Substitutions in a minibinder against methylated-DNA--protein-cysteine methyltransferase

The target is methylated-DNA--protein-cysteine methyltransferase, a DNA repair protein that transfers alkyl groups from damaged guanine to one of its own cysteines.

Target sequence: MKHPDSLVCSRIDSPLGPMLLATSAVGLAGAWFVRGQRDTPDTAAWALAPDHPVLRQAAAQLADYFSGRRNAFGLALDLSHGTAFQQAVWQALLAIPFGQTTSYGTLATRIGRPKAVRALGAAVGRNPIGIIVPCHRVIGADGSLTGYAGGLDRKTALLRIEGVL

The starting binder, a 73-residue helical miniprotein: MMEEIDRIIAEIMEYARREGNPERYEFFRNMREFLRRKGGRYLPVFLRVARYFSPEYRRLVRRYLRRHGLPLR

Predicted structure:
């Protein structure tokens, strides 16, 4: 996935490993695990800005999430780098509440594309803002975790934190 | 309390190494390092997560909880 040249970023710690957060002028544009995650962007051109207000806000809210004090995020997000289809998928992910899951097929139906389940699965896997856009809450119709860009142990941990598993 | 948790995580990591599961080993190594830096505020995360992965990890964590009079949920 390619991101605009204007992003700034910060590194944060988490119980699931170090993360990189990135923001544009519009809002938080990325959250990735630094190691063990597929399809992470090339960040060599991004400036470190650990004091940026959006990055500080995101870091604080993630710390609250991981410590059990927060179930929902209040952050301005920038999903504009996705295709129209990807953005529709990512917006639909945002509607899945903490502690709940949905299937890929149900999600595809919700966006009016019930026959696009494979393409939807690919778009879910390319979610640029991990945890905050909750792609970990999408599972197989049979309850299987199927996949996660950050690895199945992390998906298990997120679902366990949320009381699903 | 934190010394015993650190030993439990080390035991979980060794179990993952013996099972040939390097992803699981790295997962718990990251959590161990994080807990060493951030302390007990995040201990409930570890206890909830570790118990799910296998009966062996669950047994280790439950032994800790029983020894310290903590909830077994």
């Amino acid at each position: 996935m390619k991101h605009p040249d204007s992003l700034v970023c910060s590194r944060i710690d988490s119980p699931l490993g170090p993360m990189l957060l990135a923001t544009s002028a519009v809002g938080l544009a990325g959250a990735w695990f630094v190691r063990g995650q597929r399809d992470t962007p090339d960040t060599a051109a991004w400036a470190l800005a650990p004091d940026h207000p959006v990055l500080r806000q995101a870091a604080a809210q993630l710390a609250d999430y991981f410590s059990g004090r927060r179930n929902a995020f209040g952050l301005a997000l920038d999903l504009s780098h996705g295709t129209a289809f990807q953005q529709a998928v990512w917006q639909a992910l945002l509607a899945i509440p903490f502690g709940q899951t949905t299937s890929y097929g149900t999600l595809a139906t919700r966006i009016g594309r019930p026959k696009a389940v494979r393409a939807l699965g690919a778009a879910v896997g390319r979610n640029p803002i991990g945890i905050i856009v909750p792609c970990h809450r999408v599972i197989g119709a049979d309850g299987s975790l199927t996949g996660y860009a950050g690895g199945l142990d992390r998906k298990t941990a997120l679902l366990r934190i949320e009381g699903v598993l | 309390m934190m010394e015993e948790i650190d030993r439990i995580i080390a035991e979980i990591m060794e179990y993952a190494r013996r099972e040939g599961n390097p992803e699981r080993y790295e997962f718990f190594r990251n959590m161990r390092e994080f807990l060493r830096r951030k302390g007990g505020r995040y201990l409930p995360v570890f206890l909830r997560v570790a118990r799910y992965f296998s009966p062996e990890y669950r047994r280790l964590v439950r032994r800790y909880l029983r020894r310290h009079g903590l909830p077994l949920r």

The site on the target comprises a loop from Asp13 to Pro18, a helix end around Phe66 and Ser67, and a helix from Leu152 to Ile161. The binder meets it mainly with its second and third helices. All structures and binding effects here are computed, and none has been measured. Each variant is compared with the parent, meaning the best design up to that point.

1. Under F27Y+R37K+R41D, binding is predicted to be strongly disfavoured. The variant has no reliable docked position, so only the old contacts can guide us. Binder Phe27 lies against target Leu16, Asp153, Arg154 and Ala157, Arg37 pairs with target Asp13, and Arg41 rests on target Ser67. An added hydroxyl, a shorter cation or a reversed charge could each be at fault.

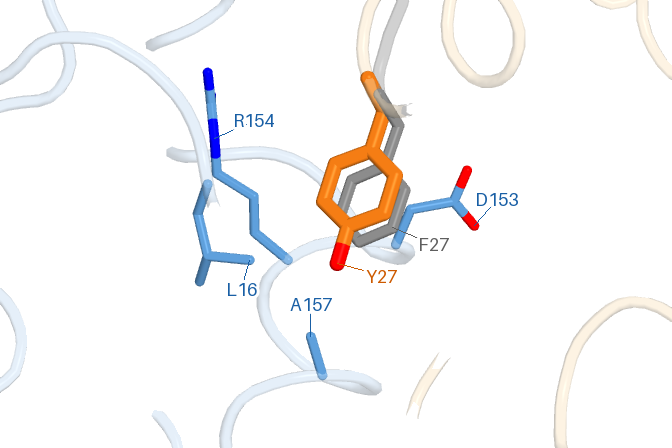
F27Y beside target Leu16, Asp153, Arg154 and Ala157, with the old side chain gray, the new one orange and target residues blue. In every panel, a dashed line is a polar contact in that particular model; some don't hold up in repeat predictions, and the text doesn't count them.

2. My read on R41W+Y52W is a large loss in predicted affinity. Binder Trp41 lies against target Ser67 and Arg69, removing a clash of positive charges, and Trp52 keeps the tyrosine's contacts with target Thr156, Arg160 and Leu165. However, binder Arg48 loses its hydrogen bond to the target Arg160 backbone. The bulky indoles may shift the third helix, though the contacts hardly explain so large a loss.

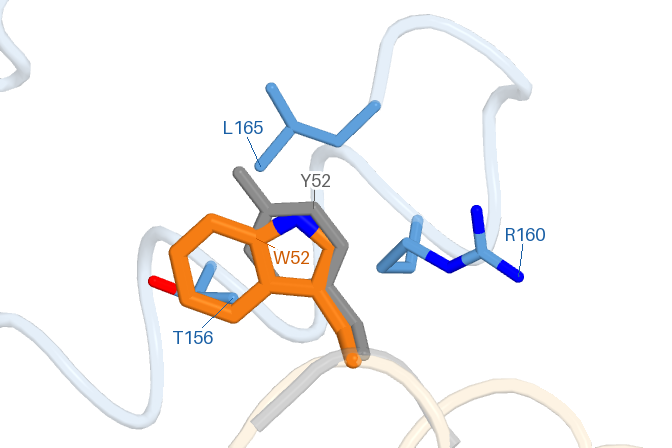
Y52W with target Thr156, Arg160 and Leu165.

3. For F27Y+M31L+F53E, the computed verdict is a severely impaired binder. No dependable complex emerges. In the parent, binder Met31 only grazes target Pro15 and Leu16, while Phe53 covers target Asp153 and Thr156. Glu53 would put a carboxylate beside that aspartate, a plausible source of repulsion, but the tyrosine at 27 is also a suspect.

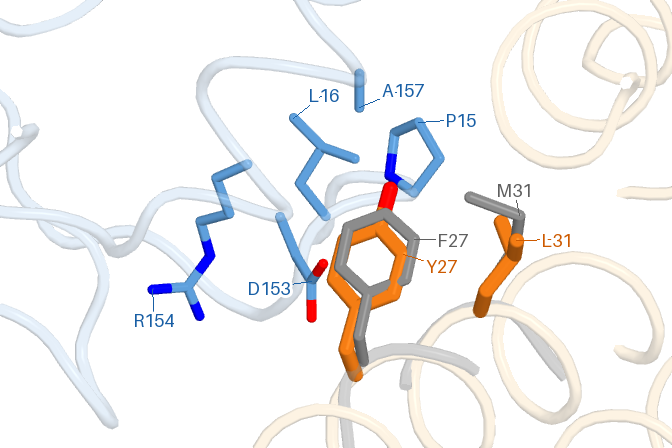
F27Y and M31L with target Pro15, Leu16, Asp153, Arg154 and Ala157.

4. With E23D+F34Y, the modelled interaction is much weaker. The shorter binder Asp23 withdraws from target Asp153, which ought to ease repulsion, and Tyr34 covers target Asp13, Ser14 and Pro15 as the phenylalanine does. Binder Tyr42 gains a hydrogen bond to the target Ala63 backbone, while Val45 leaves target Pro15. These small exchanges leave the drop unexplained.

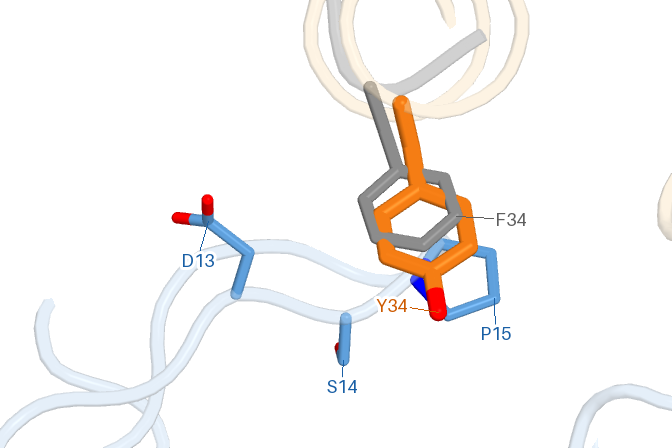
F34Y with target Asp13, Ser14 and Pro15.

5. I read R18Q+F53I+P71R as a probable loss in predicted affinity. Binder positions 18 and 71 stay clear of the target. Ile53 only brushes target Asp153, where the phenylalanine covers both it and Thr156, so a branched side chain seems to lack the ring's reach. Binder Phe27 also loses target Ala157, and Arg48 trades its hydrogen bond to the target Arg160 backbone for packing against that residue.

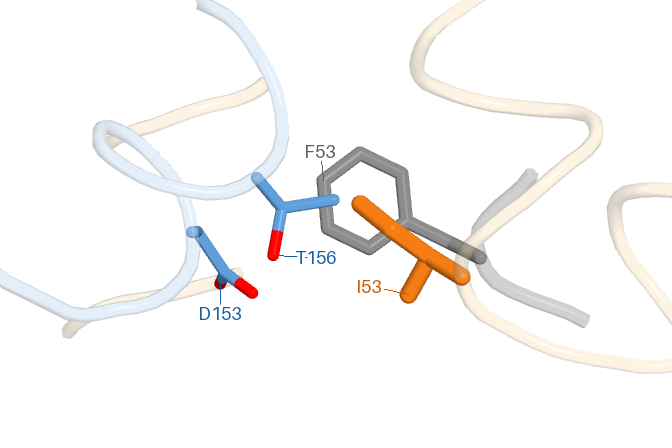
F53I with target Asp153 and Thr156.

6. The prediction for K38H+R51D is an improved binder. Binder His38 hydrogen-bonds to target Asp13, which the lysine scarcely reaches. At binder position 51, an arginine crowding target Arg160 becomes an aspartate that forms a salt bridge with it. Together these appear to outweigh the loss of binder Val45's contact with target Pro15 and Arg48's hydrogen bond to the target Arg160 backbone. Both substitutions pass into the parent.

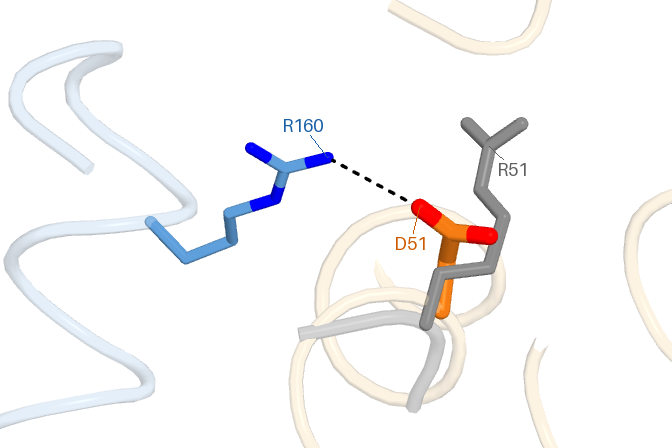
R51D with target Arg160.

7. Under M31Y+Y52N, interaction with the target is predicted to be disfavoured. Binder Tyr31 settles against target Pro15 and Leu16, improving on the methionine's glancing contact, and Arg48 gains a hydrogen bond to the target Ile161 backbone. But Asn52 keeps only target Arg160, abandoning Thr156 and Leu165. I suspect that uncovering this patch costs more than the new contacts return.

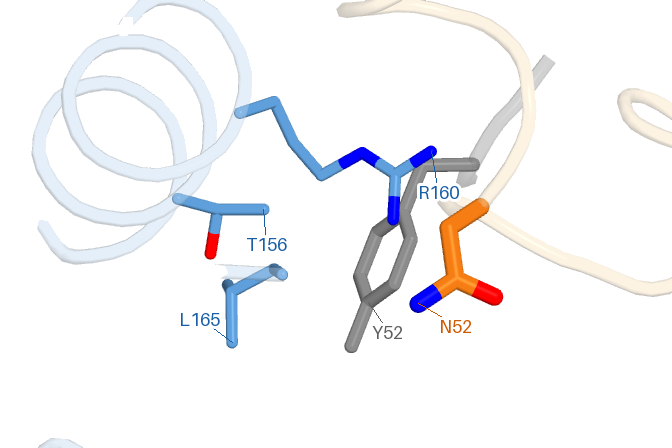
Y52N with target Thr156, Arg160 and Leu165.

8. On I9A+M31F+V45A, my read is a gain in computed affinity. Binder Phe31 lies against target Pro15 and Leu16, as Tyr31 does, this time with Tyr52 intact. Ala45 gives up target Ser67 but keeps Ile161, which binder Val49 now reaches too, while position 9 stays off the interface. A larger side chain on one helix and a smaller one on the other may seat the pair better, despite binder Arg62 approaching target Arg160. All three substitutions are carried forward.

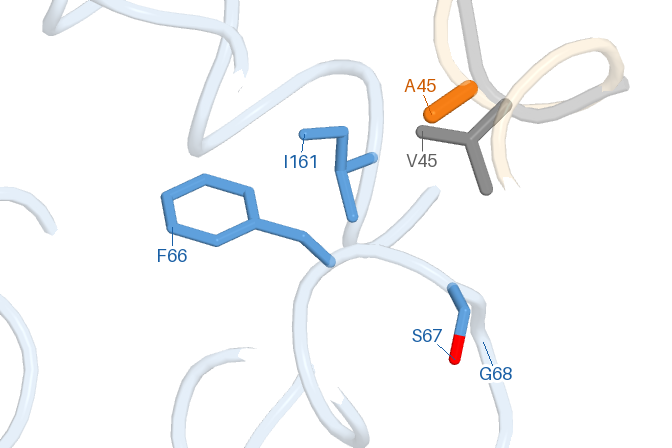
V45A with target Phe66, Ser67, Gly68 and Ile161.

9. For F34Y+H38N+L72R, the modelled verdict is a badly impaired binder. Binder Asn38 loses the histidine's hydrogen bond to target Asp13, Arg72 loses the leucine's faint contact with target Arg160, and Tyr34 keeps the same neighbours. Binder Arg41's salt bridge to target Asp64 and Val49's contact with target Ile161 also go. Both variants containing F34Y fare poorly, which makes the hydroxyl suspect without isolating it.

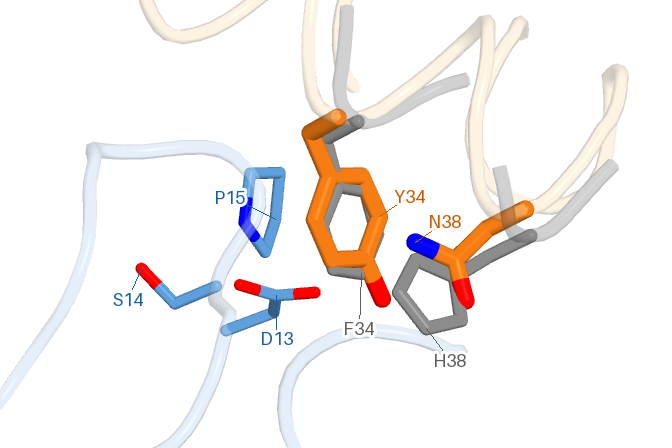
F34Y and H38N with target Asp13, Ser14 and Pro15.

10. With E23Q+R37P+D51R, binding is expected to be heavily disfavoured. The model cannot place the binder with confidence. Binder Glu23 only skims target Gly151 and Asp153 in the parent, but Arg37 and Asp51 form salt bridges to target Asp13 and Arg160. Proline removes the first bridge and probably distorts the second helix, while Arg51 would turn the other bridge back into repulsion.

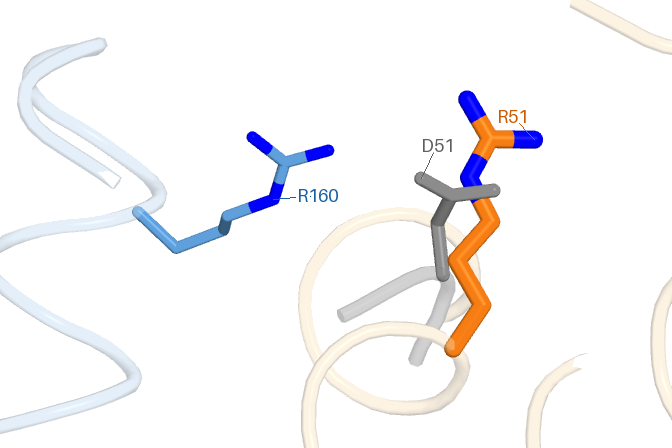
D51R with target Arg160.

11. I take F27L+L70I+P71R as a gain in predicted affinity. Binder Leu27 keeps target Asp153 and Arg154 but lets go of Leu16 and Ala157, and positions 70 and 71 make no lasting contact. Binder Glu23 now rests against target Asp153 and hydrogen-bonds to the backbone of Leu152 and Asp153, while binder Arg62 moves away from target Arg160. The smaller leucine may let the second helix approach more closely. This variant becomes the parent.

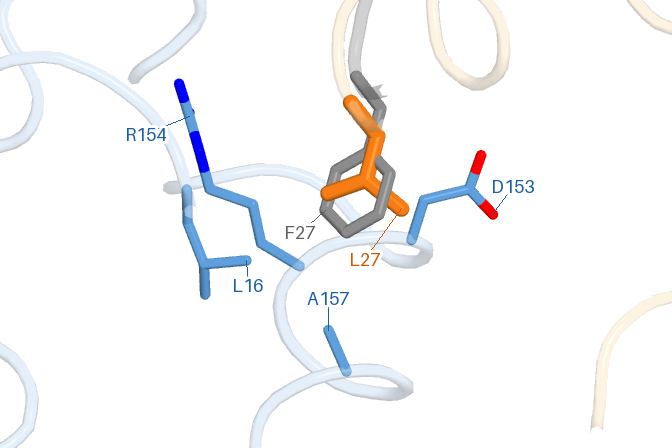
F27L with target Leu16, Asp153, Arg154 and Ala157.

12. The computed verdict on E11Q+Y15I+A50G is an equivalent binder. None of these binder positions engages the target before or after, and the only addition is binder Arg48 resting against target Ile161. That fits a neutral result, and the parent stays.

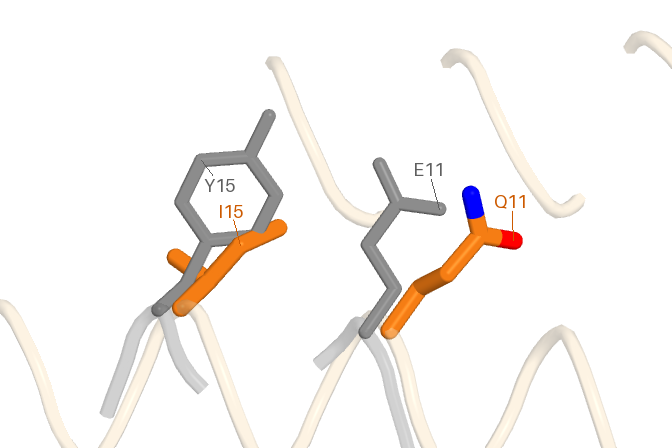
E11Q and Y15I, with no target residue close enough to draw.

13. Under L27Y+V49R+F53L, the interaction is predicted to be far less favourable. No credible binding mode is found. Binder Val49 sits against target Ala157 and Ile161, where an arginine would force a long, charged side chain into a nonpolar contact near target Arg160. The variant also enlarges binder position 27 and removes the ring covering target Asp153 and Thr156, so the blame cannot be apportioned.

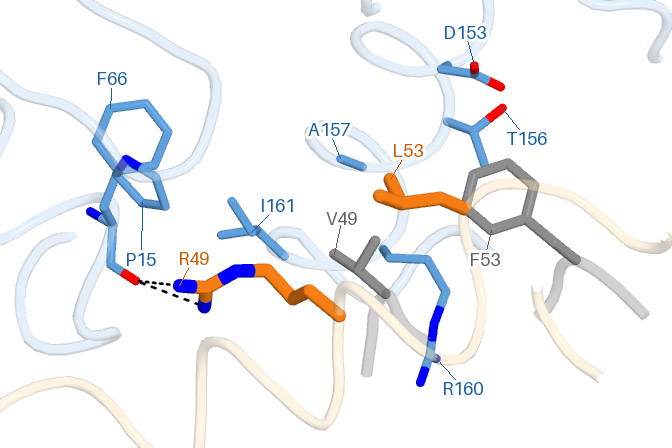
V49R and F53L with target Pro15, Asp153, Thr156, Ala157, Arg160 and Ile161.

14. My read on L27Y+F34M+R73Q is a steep fall in modelled affinity. Binder Tyr27 leaves target Asp153 and Arg154 and merely brushes Pro15 and Leu16, while binder Glu23 loses its backbone hydrogen bonds and packing. Met34 keeps the phenylalanine's neighbours, and position 73 stays clear. Binder Asn30 gains hydrogen bonds to the backbone of target Ser14 and Pro15, and Tyr42 reaches Pro15. The tyrosine may be tilting the binder toward that loop and away from target Asp153.

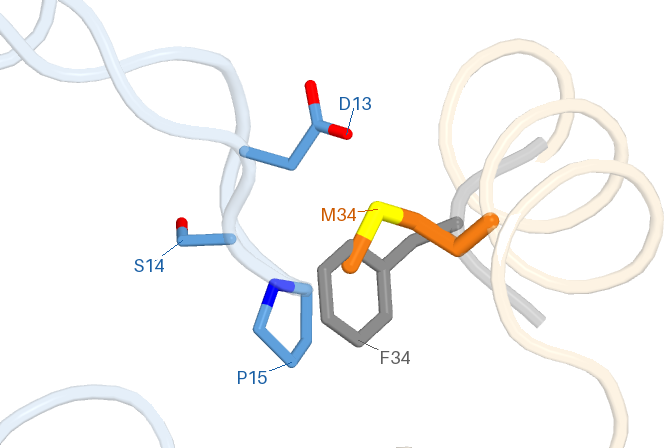
F34M with target Asp13, Ser14 and Pro15.

15. For E11Q+A50G, the prediction is a greatly impaired binder. Neither position touches the target, yet binder Glu23 and Arg24 loosen their hold on target Asp153, and Leu27 swaps target Arg154 for Leu16. Glycine can destabilise a helix, but the same pair is tolerated alongside Y15I in variant 12, and the contacts do not explain the difference.

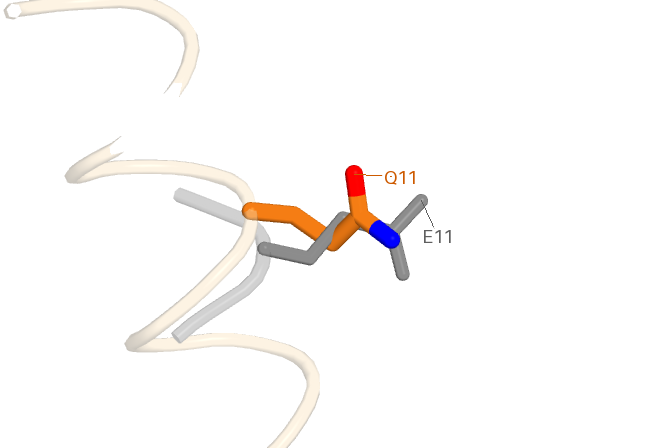
E11Q, with no target residue close enough to draw.

16. With Y15I+R58K, predicted binding is essentially unaffected. These positions, on the binder's first and fourth helices, make no lasting target contact with either side chain, and the interface is unchanged. The parent is kept.

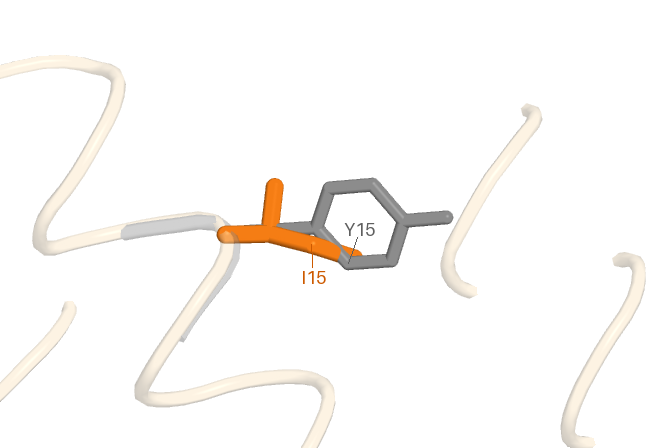
Y15I, with no target residue close enough to draw.

17. I read P44Q+Y64F+L65A as making no real difference to computed affinity. All three binder positions remain off the interface. Binder Arg48 gains packing and a backbone hydrogen bond at target Ile161, without an evident benefit, and the substitutions are not retained.

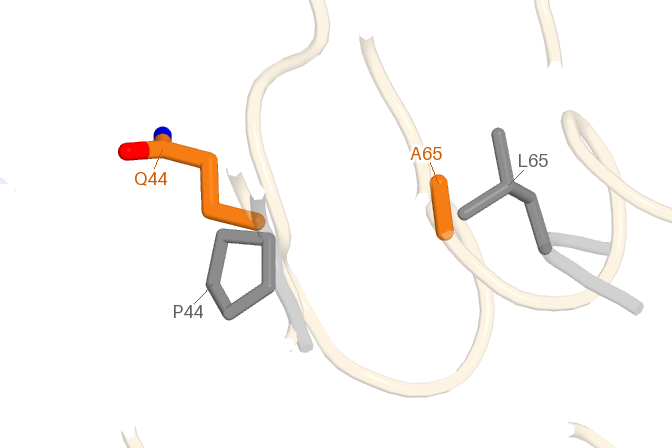
P44Q and L65A, with no target residue close enough to draw.

18. The modelled verdict on E23V+R24E+F53Y is a much poorer binder. Binder Val23 still touches target Asp153 but cannot make the glutamate's hydrogen bonds to the target backbone. Glu24 loses the arginine's salt bridge, hydrogen bond and packing at that same aspartate, presumably through repulsion. Binder Leu27 and Asn30 also lose target Arg154 and Leu16, respectively. Tyr53 trades its packing for a hydrogen bond to the target Asp153 backbone, which seems too little compensation.

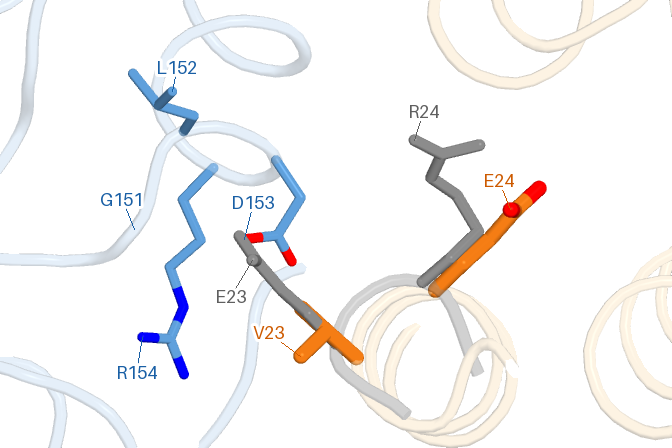
E23V and R24E with target Gly151, Leu152, Asp153 and Arg154.

The best design overall is variant 11, which carries I9A+F27L+M31F+K38H+V45A+R51D+L70I+P71R. It is predicted to bind far better than the starting design, with a confidently modelled interface.

Final sequence: MMEEIDRIAAEIMEYARREGNPERYELFRNFREFLRRHGGRYLPAFLRVADYFSPEYRRLVRRYLRRHGIRLR

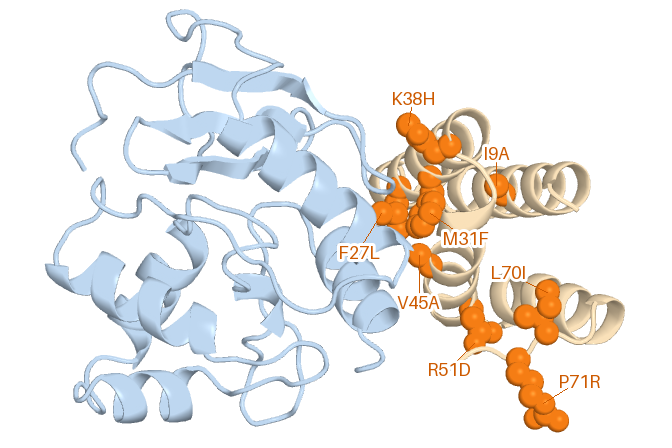
The whole final complex, with the target pale blue, the binder pale orange and side chains that differ from the start as orange spheres.

Since the substitutions come in groups, what this target wants from any single position is an inference. The predictions favour polar partners for its exposed charges: binder Arg37 and His38 at target Asp13, Arg24 at Asp153, Arg41 at Asp64 and Asp51 at Arg160. Binder Glu23 appears useful despite its like charge with target Asp153, because it hydrogen-bonds to the backbone there.

Between these anchors, the predictions favour nonpolar side chains of the right size. That means phenylalanines at binder positions 31 and 34 over the target's Asp13 to Leu16 loop, leucine at 27 against Asp153 and Arg154, and small residues at 45 and 49 against Ile161. Aromatic rings cover the edges, with binder Tyr42 on target Phe66 and Ser67, Tyr52 on Thr156, Arg160 and Leu165, and Phe53 on Asp153 and Thr156.

The predictions argue against variants with tyrosine at binder position 27 or 34, replacements for Tyr52 or Phe53, acids at 24 or 53, arginine at 49 or 51, and proline within the second helix. Positions away from the target are generally more forgiving, though even there some combinations are predicted to be costly.